Substitutions in a minibinder against 5-carboxymethyl-2-hydroxymuconate delta-isomerase

The surface covered by the binder was made up of a short helical stretch, neighboring loops and a little of one strand of the target, 5-carboxymethyl-2-hydroxymuconate delta-isomerase from Gammaproteobacteria. It offered a mixture of hydrophobic side chains, acidic groups and exposed backbone. All structures and binding outcomes described here came from computational prediction, and none was measured.

Target sequence: MPHCIIEYSNNIESLTDMSALLKSVYEGALASSLFAPEDIKCRAIPYMHYYMGVSPSDFIHVVLKILQGRNEQQKADLSAHVLEALKALPFTDISITVEVVDINVSSYQKEVRSESS

Starting design, an 85-residue minibinder: NNYFLSAEKRKEKIEEYRERFLSMRAELEASGGGTEAARLEFYMVSRRIRKVFRFLAAQGVEFSEDDLELLAMAKEAIAEYEASQ

In silico complex, binder last:
């Protein structure tokens, strides 16, 4: 159930396929061993307008929203795995950051519908 | 490698940058060099072009003469701006 939200400077789209970026984050979260594969959900949103001076010219920031209850080491390991997956991509002149945010268990609801019964 | 852009997508992106670069340069020339904001923006686009070409070259992409001319113009624009600072 981790929601992996990739925020990025839109110009990244001139460098790489966005499917590769999404897959890298998915594989990083999977590598943490905290989640079943079917529970990891990734999405990306481009920022068309941003300013960070001349350098770095790009950013990728990932927010990993997970149900509360993981300890600090588990969260640190999770963000490290996702960062390592992103570091494997050949970007330069870029800020890459990852954070983990707890989802309140008592107010989280979920329904998954299958094609077959 | 599945992070590479297709050849068609690469051509499309380079052409978009060429059109943008030439349009911005023409505007700066028409306005007597433009405002500092406009010169900075042109500088940042020129650096973006250089970054794209470096990234594609690292993937083994071969460039046409027209593409190499764009890169040369972008490098010249970068050098001119930096010299003026």
């Amino acid at each position: 159930m981790p929601h992996c939200i990739i925020e990025y400077s839109n110009n990244i789209e001139s460098l790489t396929d966005m499917s590769a970026l999404l897959k890298s984050v998915y594989e990083g979260a999977l590598a943490s061993s905290l989640f079943a594969p079917e529970d990891i959900k990734c999405r990306a949103i481009p920022y068309m307008h941003y300013y960070m001076g001349v350098s770095p010219s790009d950013f990728i920031h990932v927010v990993l929203k997970i149900l509360q209850g993981r300890n600090e080491q588990q969260k640190a390991d999770l963000s490290a795995h996702v960062l390592e997956a992103l570091k494997a991509l050949p970007f330069t002149d870029i800020s890459i950051t990852v954070e983990v945010v707890d989802i309140n268990v008592s107010s989280y609801q979920k329904e998954v519908r299958s094609e077959s019964s | 490698n599945n992070y590479f852009l297709s050849a068609e997508k690469r051509k499309e992106k380079i052409e978009e940058y060429r059109e943008r670069f030439l349009s911005m340069r023409a505007e700066l020339e028409a306005s007597g060099g433009g405002t500092e904001a406009a010169r900075l923006e042109f500088y940042m686009v020129s650096r973006r072009i250089r970054k794209v070409f470096r990234f594609l070259a690292a993937q083994g992409v071969e460039f046409s003469e027209d593409d190499l001319e764009l890169l040369a113009m972008a490098k010249e624009a970068i050098a001119e701006y930096e010299a003026s600072q």

In the starting model, the binder's N-terminal loop lay along the target, with Y3 hydrogen bonded through the backbone to target T16 and D17 and resting on L89 and P90. Binder L5 covered target S14, L15 and T16, while K13 and Y17 of helix 1 met target S14. Helix 2 supplied the rest: Y43 and R47 lay against target V54, R48 and K51 reached target S57 and D58, and F55 sat on target L15 and P90.

Each variant was compared with the template, meaning the best design up to that point. All substitutions were in the binder.

1. R48L+K51I was strongly disfavored by the calculation. In the template, these helix 2 residues each formed a salt bridge with target D58 and hydrogen bonded to S57, and K51 also bonded to the backbone of target T92 and D93. The variant could not be placed on the target with confidence. Leucine and isoleucine have neither charge nor side-chain hydrogen bond donors, so they probably left this polar patch without partners, although the blame could not be divided between them.

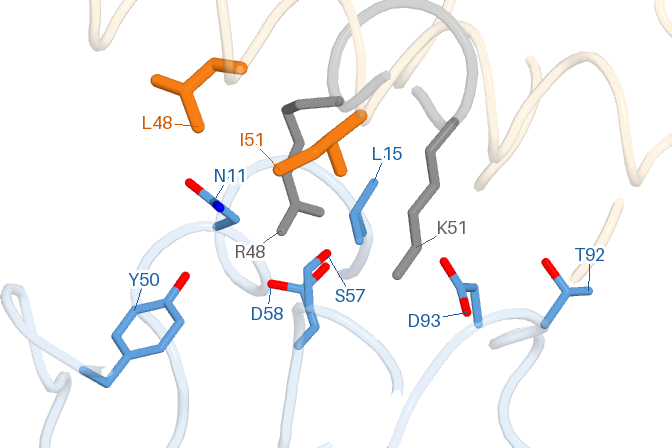
R48L+K51I is shown near target N11, S57, D58, T92 and D93, with old side chains in gray, new ones in orange and target residues in blue. These views use one predicted model apiece and draw its polar contacts as dashes; the text follows the consensus of the predictions, so the two can differ.

2. S64D scored level with the template. The position lay in a binder loop, where neither serine nor aspartate made lasting contact with the target. The added negative charge appeared to make no difference there, and S64 was kept.

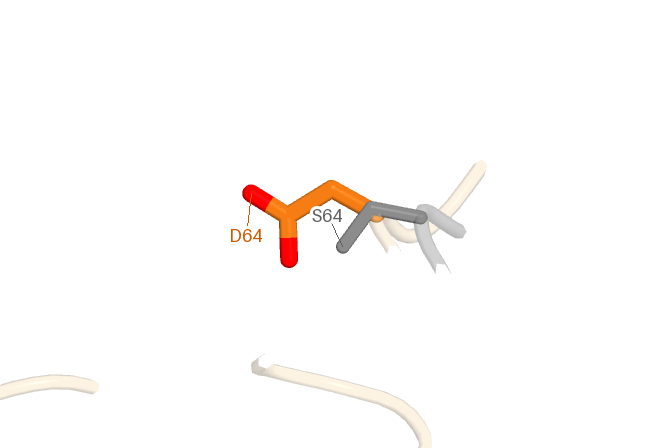
S64D is shown with no target residue close enough to draw.

3. K51R was predicted to bind far worse. The lysine's bonds to target S57, D58 and the backbone of T92 and D93 gave way to a model with no reliable binding position. Arginine preserves the positive charge, so charge alone was evidently not enough. Its broad, flat guanidinium group may not have fitted where the compact amino group of lysine reached several acceptors at once.

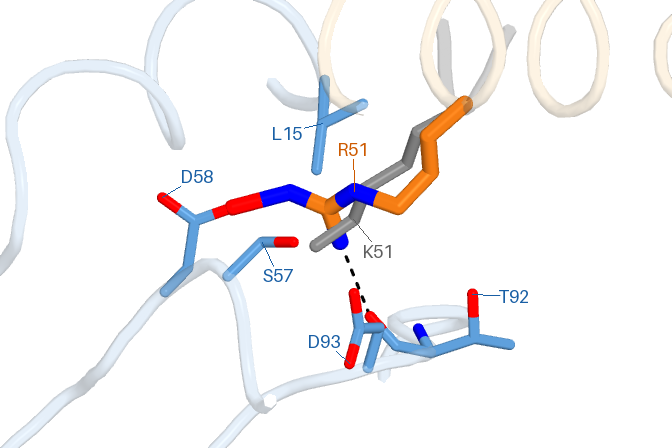
K51R is shown beside target L15, S57, D58, T92 and D93.

4. K51G also scored far below the template. Again the prediction settled on no dependable arrangement of the complex. Glycine removed the side chain that had linked target S57 and D58 to T92 and D93, and it can also destabilize a helix. Either effect could have contributed, and the starting design remained the template.

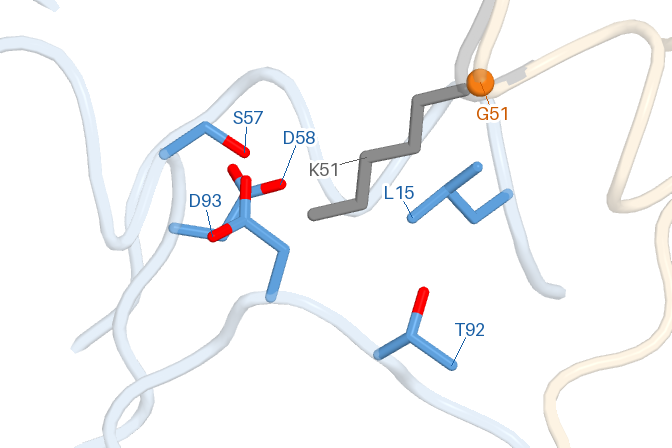
K51G, laid onto the earlier design's pose, is shown with target L15, S57, D58, T92 and D93.

5. F55Y left the predicted binding essentially unchanged. In helix 2, tyrosine lay against target L15 and P90 just as phenylalanine had. The aromatic ring seemed to do the work on this hydrophobic patch, while the extra hydroxyl gained no hydrogen bond to the target. F55 was retained.

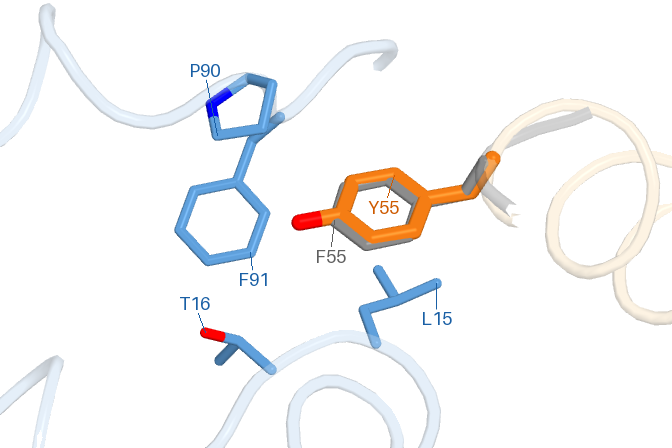
F55Y is shown against target L15, T16, P90 and F91.

6. F4L was favored by the calculation. In the N-terminal loop, phenylalanine had only grazed target D17, and leucine made no persistent contact at all, so the contacts did not explain the gain. An indirect effect on the flanking binder residues Y3 and L5 was possible. This variant became the template.

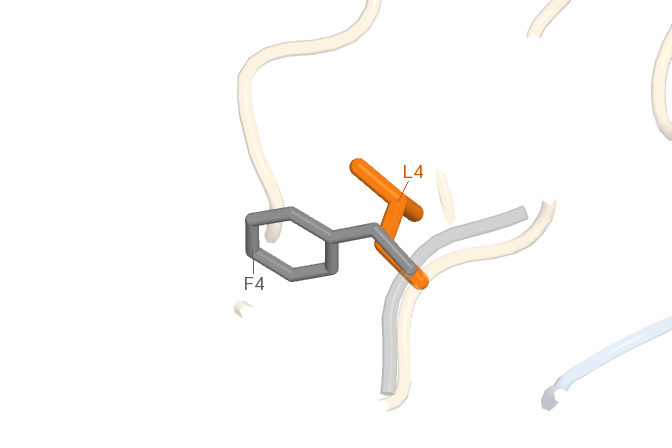
F4L is shown with no target residue within drawing range.

7. R48Q+D67S scored above the template. In the model of that template, R48 had rested against target N11 without the polar bonds seen at the start. Glutamine kept the N11 contact and added a hydrogen bond to target Y50, suggesting that a neutral amide suited this polar edge. Position 67, in helix 3, stayed clear of the target with either residue. Elsewhere, binder K13 gained a salt bridge to target E13, binder M44 met target Y51, and binder Y17 lost its packing against target S14. Neither substitution was tested alone, and both were carried forward.

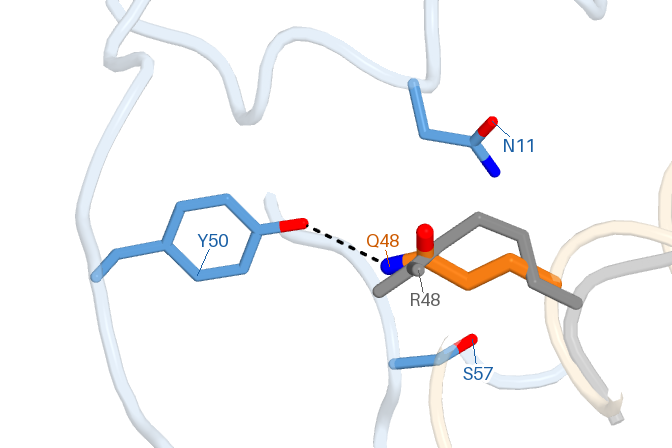
R48Q is shown near target N11, Y50 and S57.

8. With N2V, the binder was predicted to bind worse. Asparagine and valine alike only brushed target D17 and A20 from the N-terminal loop, leaving no change in contacts to account for the loss. Valine's branched side chain may have restricted the backbone next to binder Y3. N2 stayed.

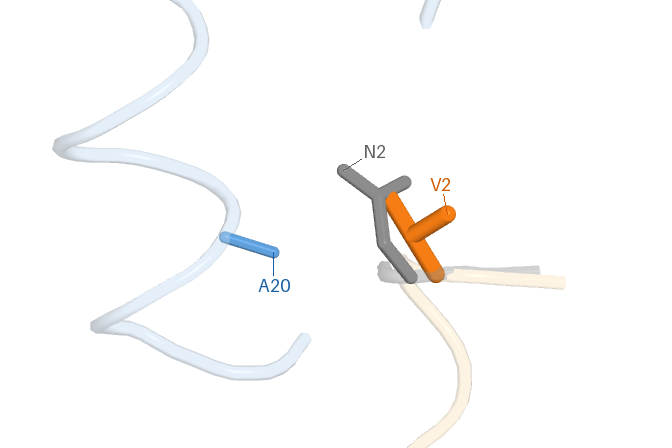
N2V is shown next to target A20.

9. Q59A was predicted to bind better. The helix 2 glutamine had made only glancing contact with target P90, and alanine made no steady contact. Further along the helix, however, binder R47 gained a hydrogen bond to the backbone of target V54 and a salt bridge with D93. Binder M44 moved from target Y51 to V54, and binder K13 let go of target E13. The small, helix-favoring alanine may have allowed helix 2 to settle differently. The template now carried F4L+R48Q+Q59A+D67S.

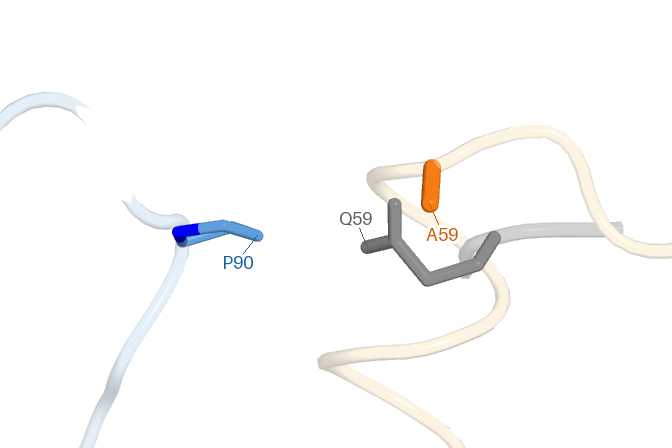
Q59A is shown beside target P90.

10. For E19R+L22E, the calculation showed no clear preference. Both positions lay in helix 1 and had no steady contact with the target before or after. A charge reversal and the exchange of a hydrophobic residue for an acidic one were tolerated together, but neither was adopted.

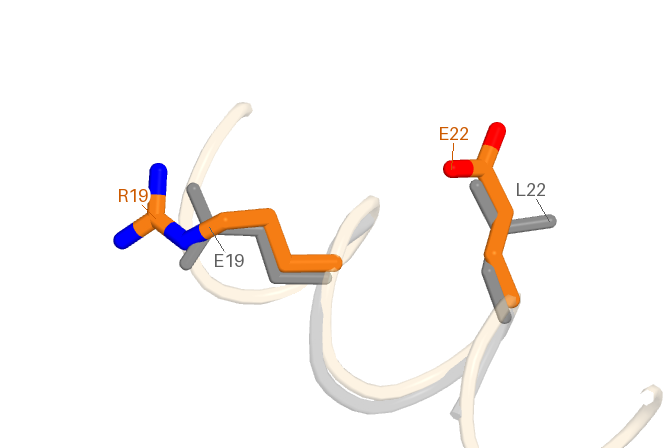
E19R+L22E is shown with no target residue near enough to include.

11. Y3F+Q48L scored far below the template. Phenylalanine preserved the tyrosine's backbone bonds to target T16 and D17 and its packing on L89 and P90. Leucine still touched target N11 but lacked the hydrogen bonds that Q48 by now made to target S57 and D58. Binder Y17 gained a hydrogen bond to target S14, but binder R47 lost its bond to target V54, and binder L5 and F55 lost contact with target L15 and T16, respectively. A nonpolar residue at position 48 was the likelier cause, though the pairing left that unproven. Both substitutions were dropped.

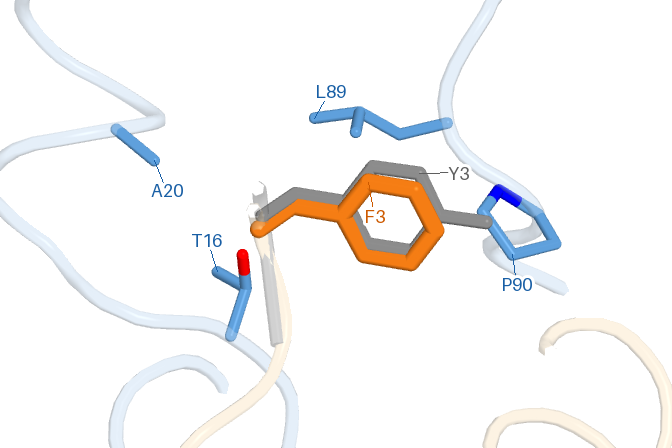
Y3F is shown among target T16, A20, L89 and P90.

12. E8A+E19R scored about the same as the template. Neither helix 1 position engaged the target in either design. Making the binder less negative at these sites brought no predicted benefit, even though the target surface carried acidic residues, and the template stood.

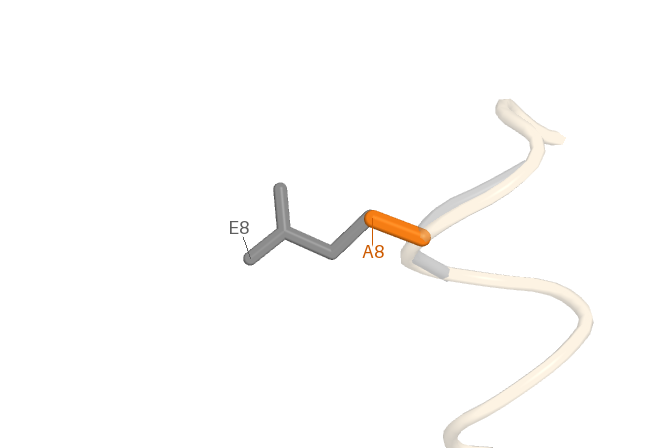
E8A is shown with no target residue in range.

13. K51H was disfavored by the calculation. The template's lysine formed salt bridges with target D58 and D93 and hydrogen bonded to S57 and the D93 backbone. Histidine nestled among target L15, D58, F91, T92 and D93 and hydrogen bonded to D58 and the backbone of T92 and D93. It made no salt bridge, however, and neither it nor binder Q48 bonded to target S57. New packing by binder Y17, L40 and M44 did not make up the difference. Shorter and mostly uncharged, histidine appeared to be only a partial stand-in, and K51 was kept.

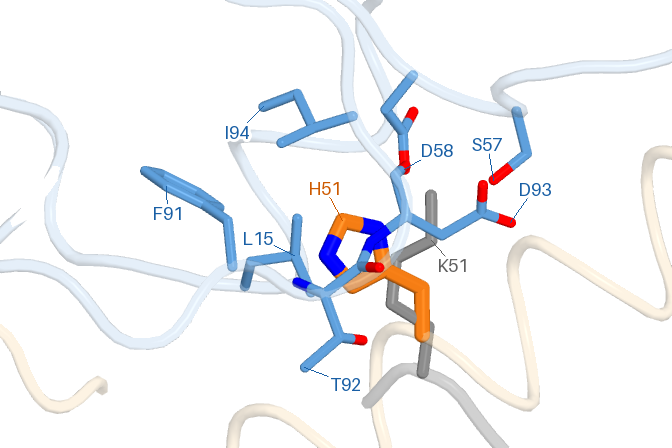
K51H is shown surrounded by target L15, S57, D58, F91, T92 and D93.

14. L22E on its own was neither favored nor disfavored. This helix 1 position again stayed off the target, in agreement with variant 10. Binder L5 picked up a contact with target D17, without a clear effect on the outcome, and the template was unchanged.

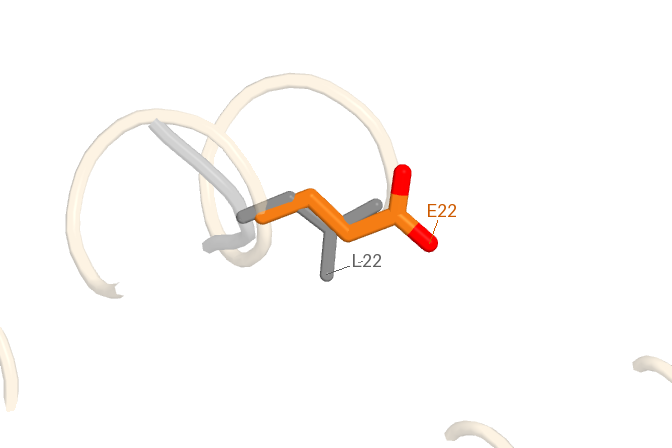
L22E is shown with no target residue close by.

15. L4M scored below the template. Leucine and methionine each merely skimmed target D17 in these models, so the contacts offered no explanation. Leucine, having scored above both phenylalanine and methionine at this loop position, was retained.

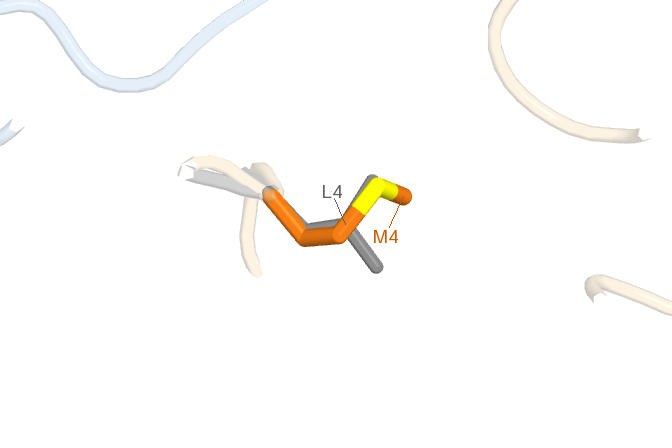
L4M is shown with no target residue near enough to draw.

16. S23A+A59Q was predicted to bind worse. Position 23, in helix 1, touched the target in neither form, while the restored glutamine again grazed target P90. Binder R47 lost its bonds to target V54 and D93, and binder M44 left V54. Instead, binder Y43 and R47 rested on V54 as in the starting design, and Q48 gained a bond to the backbone of target S57. This partial reversal of variant 9 supported a role for the small residue at position 59, though S23A could have contributed. The variant was set aside.

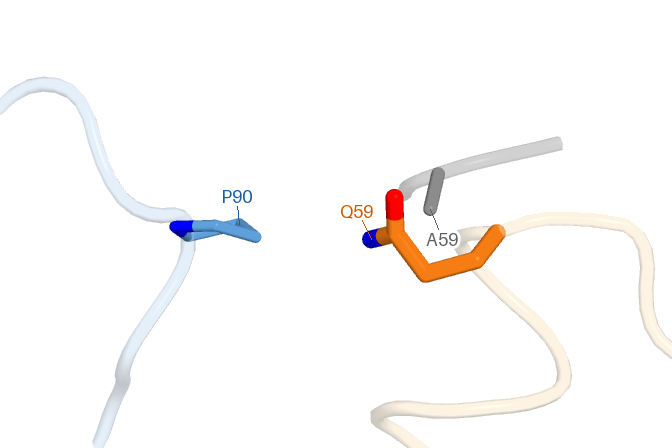
A59Q is shown next to target P90.

17. K51M was strongly disfavored by the calculation. Methionine, similar to lysine in shape, lay against target L15, D58, T92 and D93 but made none of the lysine's salt bridges or hydrogen bonds. Binder Q48 also lost its bond to target S57, and added packing by binder M44 and R54 did not compensate. Together with the arginine, glycine and histidine results, this suggested that the site needed both a slender side chain and a charged tip.

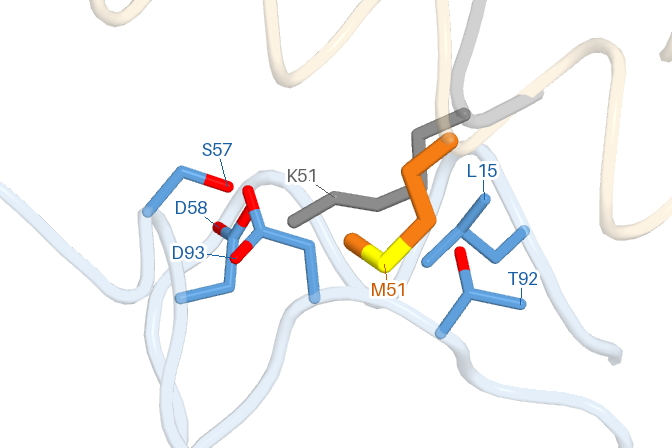
K51M is shown with target L15, S57, D58, T92 and D93.

The best design overall was variant 9, carrying F4L+R48Q+Q59A+D67S. It was predicted to bind far better than the starting design, and its interface was modelled with confidence.

Final design: NNYLLSAEKRKEKIEEYRERFLSMRAELEASGGGTEAARLEFYMVSRQIRKVFRFLAAAGVEFSEDSLELLAMAKEAIAEYEASQ

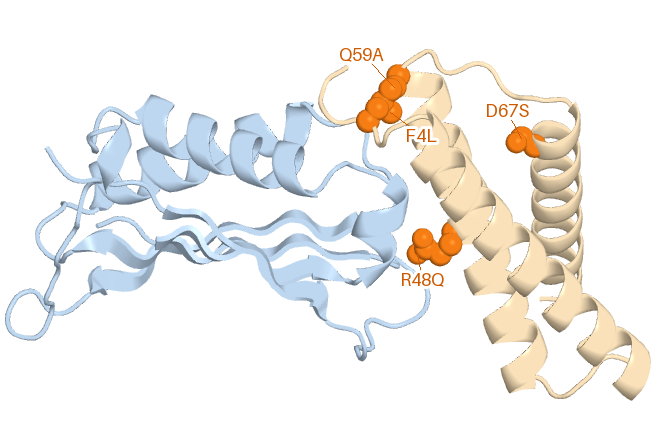
The final complex is shown with the target in pale blue, the binder in pale orange and the side chains that differ from the start as orange spheres.

Above all, the predictions favored lysine at binder position 51, bonded to target S57, D58 and D93; every replacement tried scored lower, including arginine. Around it they favored a polar residue at 48, where glutamine bonded to target S57 and D58, and alanine at 59, which accompanied the bonding of binder R47 to target V54 and D93. Both variants with leucine at 48 fared badly, although each carried another substitution.

The hydrophobic patch at target L15 and P90 accepted either phenylalanine or tyrosine at binder position 55, with binder V52 and A58 packing alongside in the final model. Binder Y3 held target T16 and D17 through backbone bonds, L5, K13 and Y17 covered target S14, and M44 covered target V54, though none of these was varied alone. In the N-terminal loop, the calculation preferred leucine at 4 and asparagine over valine at 2, for reasons the contacts did not reveal. Charge changes away from the interface, at 8, 19, 22 and 64, offered no predicted gain. The clearest thing to avoid was trading the polar bonds around target S57, D58 and D93 for hydrophobic packing.